The target is a BlaI/MecI/CopY family transcriptional regulator from Bacteroidota: MEALTKTEEKVMQILWAIRKGFVKDVIDGMPDPKPPYNTISSLIRILEKKGFVGHRAYGKTHEYFPTVSKLAYRKFTFQSFLTNYFEGSPEKVVSFMVNEEKLSADEIQRIVELLDKEEKPPKKTGHAD

The starting design is a 72-residue minibinder: GPSPAETRELLRKLRKAIKAYRLFDNIARYYEANYDKDDEEDAKDAHELIGLFEAIRDVAGDLIRSLIEELQ

Structure prediction before any mutation:
Amino acid sequence: MEALTKTEEKVMQILWAIRKGFVKDVIDGMPDPKPPYNTISSLIRILEKKGFVGHRAYGKTHEYFPTVSKLAYRKFTFQSFLTNYFEGSPEKVVSFMVNEEKLSADEIQRIVELLDKEEKPPKKTGHAD
Amino acid sequence: GPSPAETRELLRKLRKAIKAYRLFDNIARYYEANYDKDDEEDAKDAHELIGLFEAIRDVAGDLIRSLIEELQ
């Protein structure tokens, strides 16, 4: 699976939302000002070549539909992110986040209270200080 | 127990670990609510993605419990 450009992903977001459509339907889903027809048509052809979009013929026109689900693409992008930036390691993600600073005392208190929602009870809390 | 300096450092790490736990649990719950339950492939992809976020959440949870024990 290939990564999408920002513009390619915008087209896919519309196709995932409408499930199938013609180039006009994709344009109708774009924010104003609407892009030219040939711009969107060219992007859809690129997405077909990348294996993200298929079509069905209706006379002279094509109806397009995703062949890769939104969730499958999100799984791919998150796995790629984890691999590329964290060596595939959940522990490195947590280590990266733990080395940030600046929580208030109120945030600490709420955080300790959050642990009460786990099924496994925490050991004695560290509120003594 | 820990010194005042060690306590400050443990509390700093605890704050960040809990933030990580909440973030990845919230993301996992979002995807649990937002997949096509009638599509077997979508459900499989959802559970795999949810599992990745829950693995990160659970690492943060283990760290939280360890840090609380050290603060005793």

The site is mostly helical. Target Phe78, Pro90, Val93, Val94, Met97 and Val98 form a hydrophobic surface, with Leu71, Ala72 and the basic Arg74 and Lys75 toward one end. The binder meets it with Lys13, Lys16, Ala20, Phe24 and Tyr31 from helix 1, and with a face of helix 2 running from Asp45 to Leu63.

Every structure and binding outcome here is a computational prediction, not a measurement. Each design makes a mutation in the baseline, the best sequence so far, and is compared with it.

## Design 1: p.Ile56Leu

With p.Ile56Leu, computed binding goes down. Binder Ile56, on helix 2, lies against target Phe78, Pro90 and Val93, whereas the leucine variant cannot be placed reliably on the target. Leucine has the same size and similar hydrophobicity but branches one carbon farther from the backbone, so shape probably matters here. Ile56 stays.

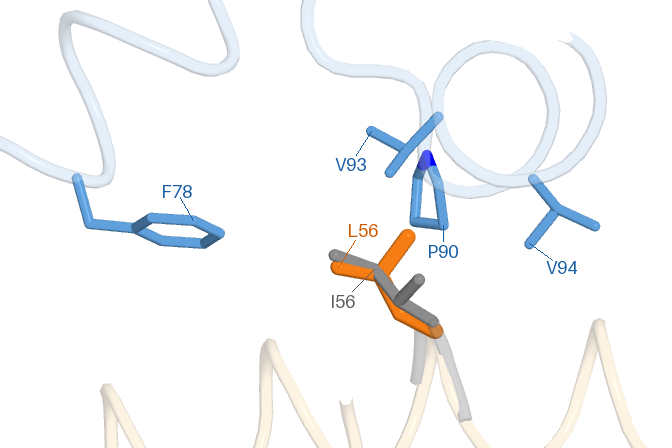
The mutation p.Ile56Leu is laid onto the baseline pose, with the old side chain gray, the new one orange, and target Phe78, Pro90, Val93 and Val94 blue. Each close-up shows one of several predicted models, with close polar atoms joined by dashes; some don't hold up in repeat predictions, and the text doesn't count them.

## Design 2: p.Leu52Ala

The p.Leu52Ala design is expected to be a weaker binder. On binder helix 2, Leu52 rests against target Phe78 and Gln79; with alanine, the arrangement of the complex is uncertain. A lone methyl group presumably leaves part of the aromatic ring uncovered. The baseline keeps its leucine.

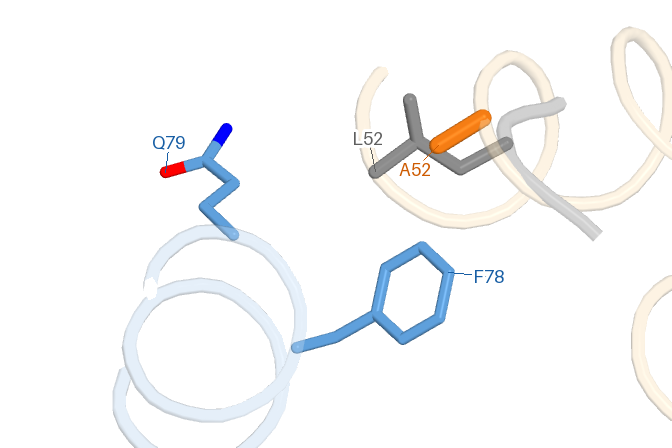
The site of p.Leu52Ala is shown with target Phe78 and Gln79.

## Design 3: p.Ile56Val

The mutation p.Ile56Val gives a design that is inferior by the score, and it is dropped. No dependable binding mode emerges. Valine keeps the branching of isoleucine but is a carbon shorter, and may underfill the space among target Phe78, Pro90 and Val93. Matching the branch point alone seems insufficient.

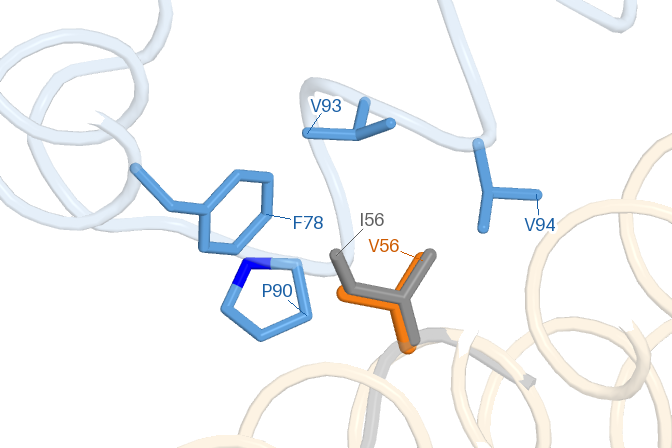
Overlaid on the baseline pose, p.Ile56Val appears among target Phe78, Pro90, Val93 and Val94.

## Design 4: p.Tyr35Phe

Computed binding is essentially unchanged by p.Tyr35Phe. This binder loop residue only grazes target Leu71, with or without its hydroxyl group. The binder shifts on the target, but the hydroxyl appears to contribute little, and the baseline stands.

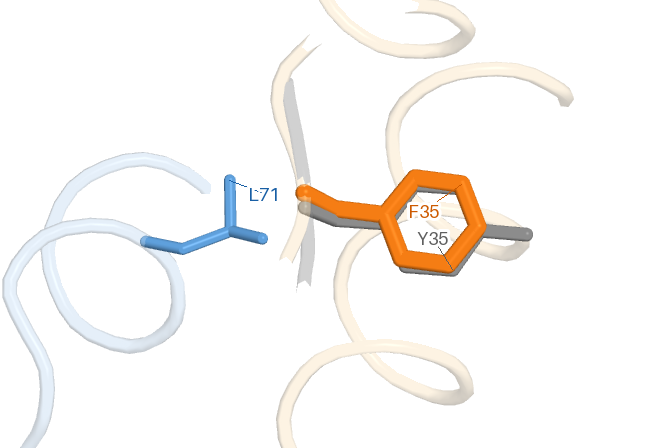
Target Leu71 is drawn beside p.Tyr35Phe, with the old binder laid onto the new pose.

## Design 5: p.Ile56Phe

A weaker binder is expected from p.Ile56Phe. The packing against target Phe78, Pro90 and Val93 gives way to a complex too uncertain to interpret, perhaps because the rigid ring is too bulky. Isoleucine is retained over smaller, equal-sized and larger hydrophobic replacements, which suggests a close steric fit.

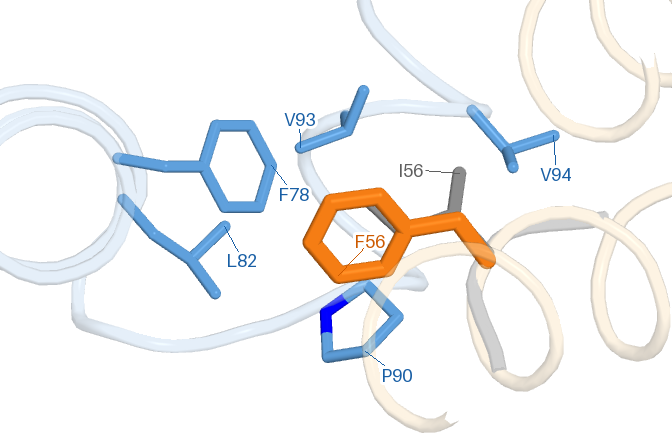
The baseline pose frames p.Ile56Phe with target Phe78, Leu82, Pro90, Val93 and Val94.

## Design 6: p.Ile68Tyr

By the score, p.Ile68Tyr is about level with the baseline and is not kept. Binder position 68, late in helix 2, makes no lasting contact with the target as either residue. Elsewhere, binder Tyr30 comes to rest on target Glu118, showing that an added contact need not bring a predicted benefit.

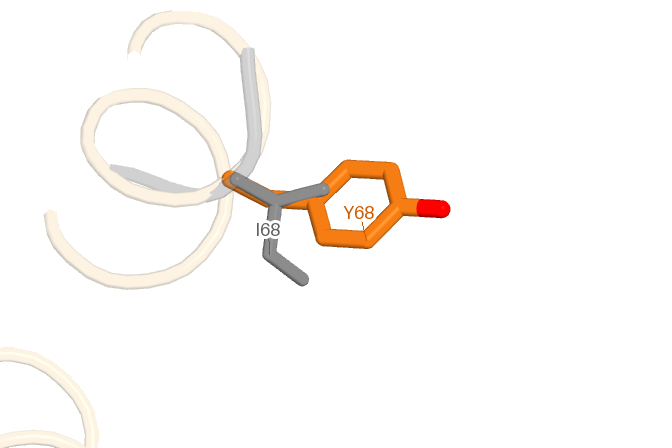
For p.Ile68Tyr, the old binder is laid onto the new pose, with no target residue near enough to draw.

## Design 7: p.Leu49Phe

The mutation p.Leu49Phe leaves computed binding about where it was. Binder Leu49, on helix 2, meets target Arg74, Lys75 and Phe78. Phenylalanine keeps these partners and also reaches target Leu71, but the binder shifts and its Tyr31 loses target Arg74. The gain and loss may offset each other. Leu49 remains.

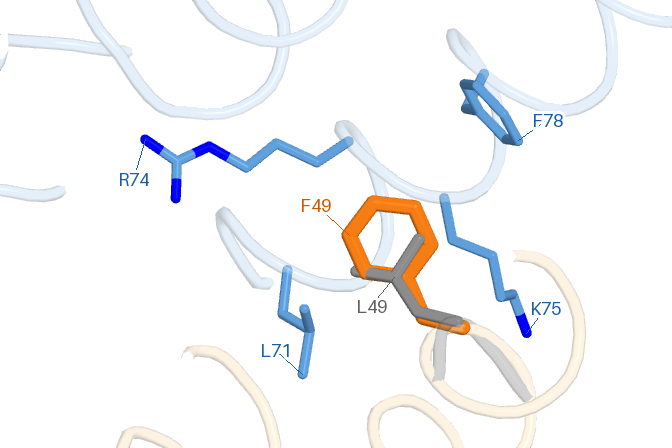
Target Leu71, Arg74, Lys75 and Phe78 accompany p.Leu49Phe, with the old binder superposed on the new pose.

## Design 8: p.Lys37Pro

The p.Lys37Pro design is expected to bind about as well as the baseline. Neither residue at this binder loop position engages the target steadily. Binder Glu48 gains packing against target Lys75, while binder Lys16 and Leu49 lose target Glu100 and Arg74, respectively. Proline can stiffen a loop, but no net advantage appears and it is not adopted.

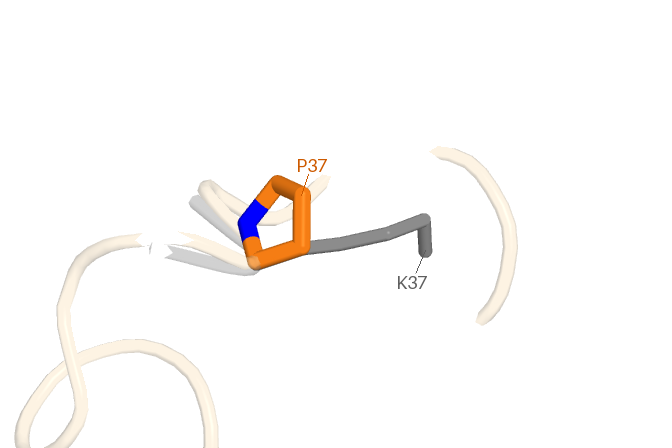
The old binder is overlaid on the new pose at p.Lys37Pro, with no target residue in drawing range.

## Design 9: p.Phe24Val

Computed binding goes down with p.Phe24Val. From binder helix 1, Phe24 covers target Val93 and Met97; the valine variant finds no convincing placement. An aromatic ring offers a broad surface for methionine to lie against, and valine probably lacks both the area and the reach. Phe24 is kept.

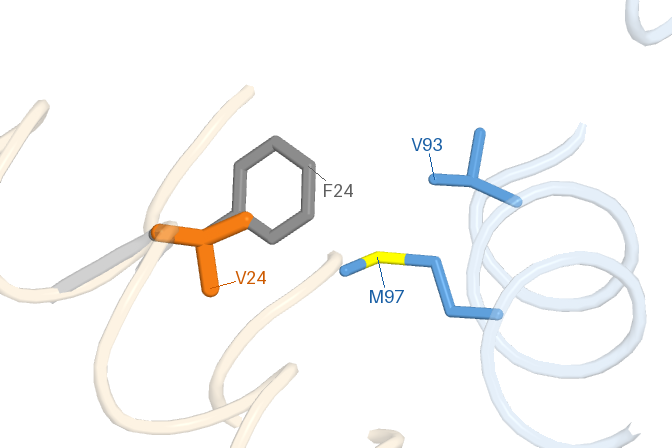
Set onto the baseline pose, p.Phe24Val is shown with target Val93 and Met97.

## Design 10: p.Ile68Trp

With p.Ile68Trp, the design is comparable to the baseline by the score. Tryptophan, like isoleucine and tyrosine here, has no regular partner on the target, so the extra aromatic surface apparently goes unused. Binder Tyr31 loses target Arg74 at no evident cost. The starting sequence is still the baseline.

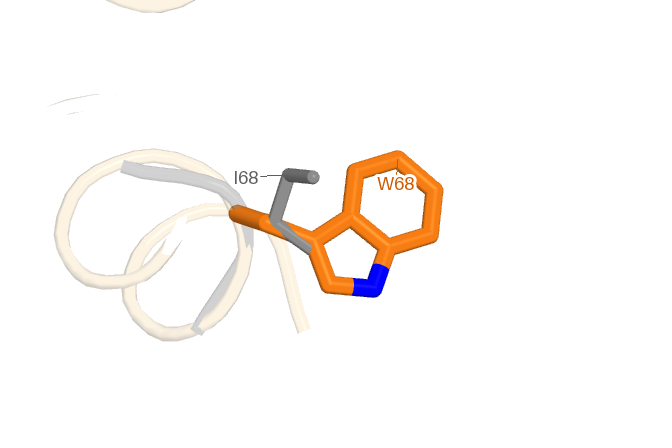
The view of p.Ile68Trp places the old binder on the new pose, with no target residue close enough to include.

## Design 11: p.Arg65Gln

With p.Arg65Gln, computed binding goes up sharply, and this design becomes the baseline. Neither arginine nor glutamine at this position on binder helix 2 touches the target consistently, so the contacts do not explain the result. Removing a positive charge might alter the binder's internal electrostatics or its long-range interaction with the target, but that is conjecture.

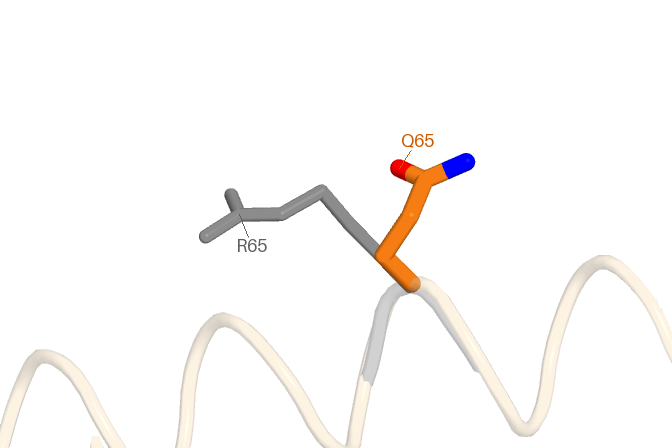
The mutation p.Arg65Gln is shown with no target residue near enough to draw.

## Design 12: p.Ala17Met

The p.Ala17Met design is far inferior by the score and is set aside. Ala17, on binder helix 1, only brushes target Val98, and with methionine the complex is poorly defined. A light contact need not mean spare room: alanine may sit where the two proteins approach too closely for a long side chain.

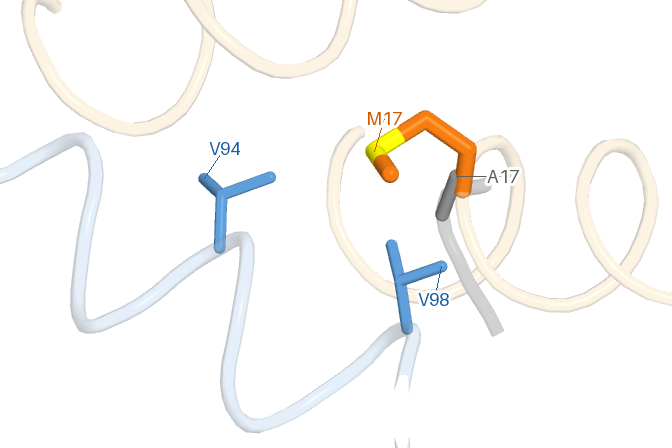
Target Val94 and Val98 are drawn next to p.Ala17Met.

## Design 13: p.Lys13Tyr

The mutation p.Lys13Tyr is expected to make a much weaker binder. Lys13, on binder helix 1, leans on target Val98, while the tyrosine variant has no trustworthy placement. Lysine can pack with its flexible hydrocarbon chain and leave its charge in water, an arrangement that a rigid ring may be unable to copy. Lys13 stays.

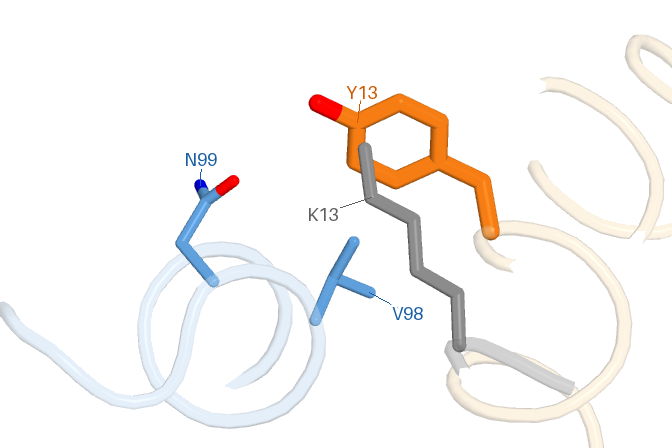
The close-up of p.Lys13Tyr includes target Val98 and Asn99.

## Design 14: p.Ala17Leu

Computed binding goes down steeply with p.Ala17Leu. The baseline has a glancing contact between binder Ala17 and target Val98, but the variant yields no reliable complex. Branched leucine and flexible methionine both fare badly, which points to added volume as the likely problem. Alanine is retained.

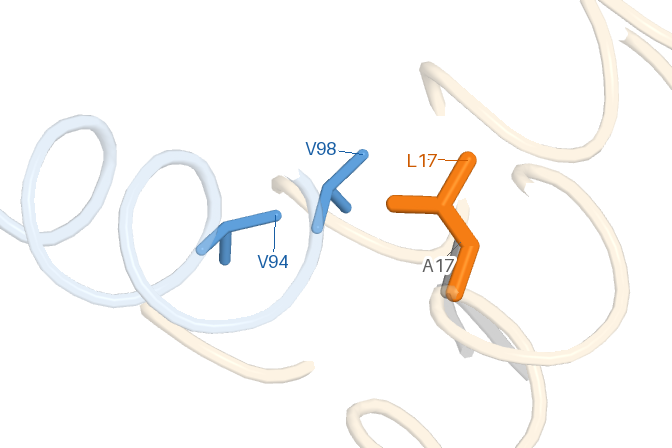
The mutation p.Ala17Leu appears beside target Val94 and Val98.

## Design 15: p.Ala55Met

By the score, p.Ala55Met is inferior to the baseline and is not carried forward. Ala55, on binder helix 2, hardly reaches target Pro90, whereas methionine packs against it. Binder Val59 also gains target Pro90, and binder Tyr30 gains target Glu118. These additions do not explain the decline; one possible cost is holding a flexible side chain in place.

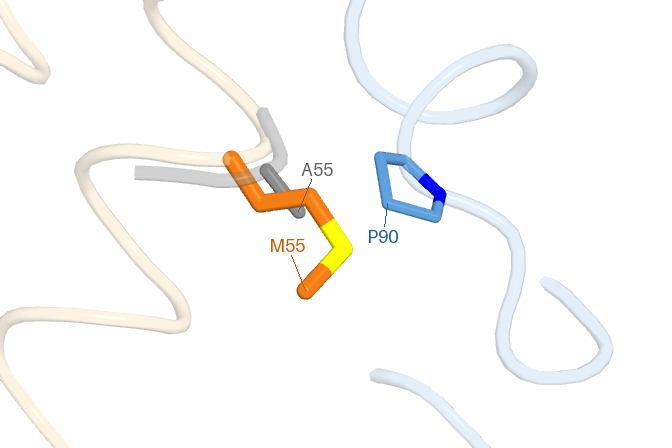
Target Pro90 is shown with p.Ala55Met.

## Design 16: p.Glu70Ala

The p.Glu70Ala design is expected to be a stronger binder and becomes the baseline, with Gln65 retained. Binder position 70 has no persistent target contact before or after. Elsewhere, binder Val59 gains target Pro90, but that also happens with p.Ala55Met, so it is not a sufficient explanation. Alanine favors helices and may help indirectly by steadying the end of helix 2.

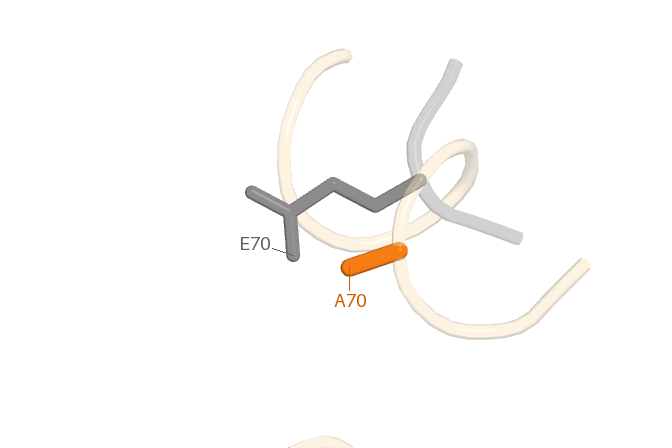
The view of p.Glu70Ala has no target residue within drawing distance.

## Design 17: p.Asp45Leu

With p.Asp45Leu, computed binding goes down by a wide margin. In the current baseline, Asp45 on binder helix 2 sits against target Leu71 and Ala72 and forms a salt bridge with target Lys75. The variant's position on the target is unresolved. Leucine cannot pair with that charge, a plausible cause, although its greater bulk may also matter. Asp45 stays.

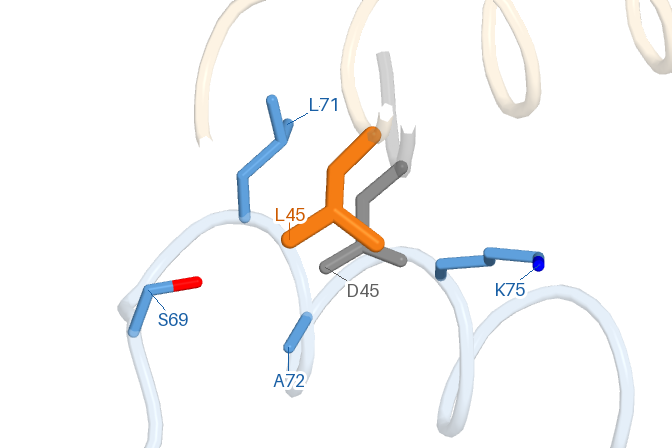
Target Ser69, Leu71, Ala72 and Lys75 are drawn around p.Asp45Leu.

## Design 18: p.Ile27Leu

The p.Ile27Leu design is superior by the score, and the mutation is kept. On binder helix 1, Ile27 contacts target Val112 in the baseline, while leucine meets target Leu115 instead. Binder Phe24 also gains target Phe78. Moving the branch point may let this helix settle more snugly onto the hydrophobic surface.

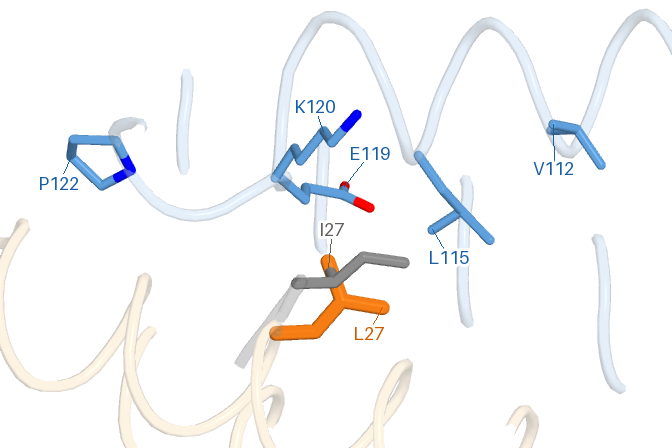
The mutation p.Ile27Leu is shown with target Val112, Leu115, Glu119, Lys120 and Pro122.

## What the predictions favor

The best design overall carries p.Ile27Leu, p.Arg65Gln and p.Glu70Ala: GPSPAETRELLRKLRKAIKAYRLFDNLARYYEANYDKDDEEDAKDAHELIGLFEAIRDVAGDLIQSLIEALQ

It is expected to be a much stronger binder than the start, and its interface is predicted with confidence.

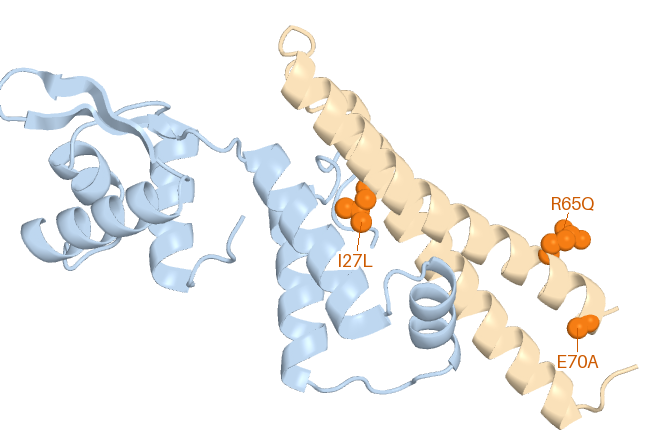
The whole final complex has the target in pale blue and the binder in pale orange, with orange spheres for the side chains changed by p.Ile27Leu, p.Arg65Gln and p.Glu70Ala.

The predictions favor a closely fitted hydrophobic center. Binder Phe24, Leu49, Leu52, Phe53 and Ile56 gather around target Phe78, with Phe24 extending to target Val93 and Met97, and Ile56 to target Pro90 and Val93. Among the residues compared, the binder does best with phenylalanine at 24, leucine at 27 and 52, and isoleucine at 56, while 49 accepts leucine or phenylalanine. Binder Ala20, Val59, Ala60 and Leu63 continue the packing across target Val94, Met97 and Val98, though they, like Phe53, are not varied.

At one edge, binder Asp45 and Glu48 pair with target Lys75, and the acid at 45 is strongly preferred to leucine. Near target Val98, the predictions favor a small residue at binder position 17 and flexible lysine over tyrosine at 13. Outside the steady contacts, they favor neutral Gln65 and Ala70 in the binder, for reasons that remain unclear, and are indifferent to the changes tried at 35, 37 and 68.

For predicted binding, the binder changes to avoid are shrinking Phe24 or Leu52, reshaping Ile56, adding bulk at Ala17 or Ala55, putting tyrosine at position 13, and trading the charge of Asp45 for a hydrophobic side chain.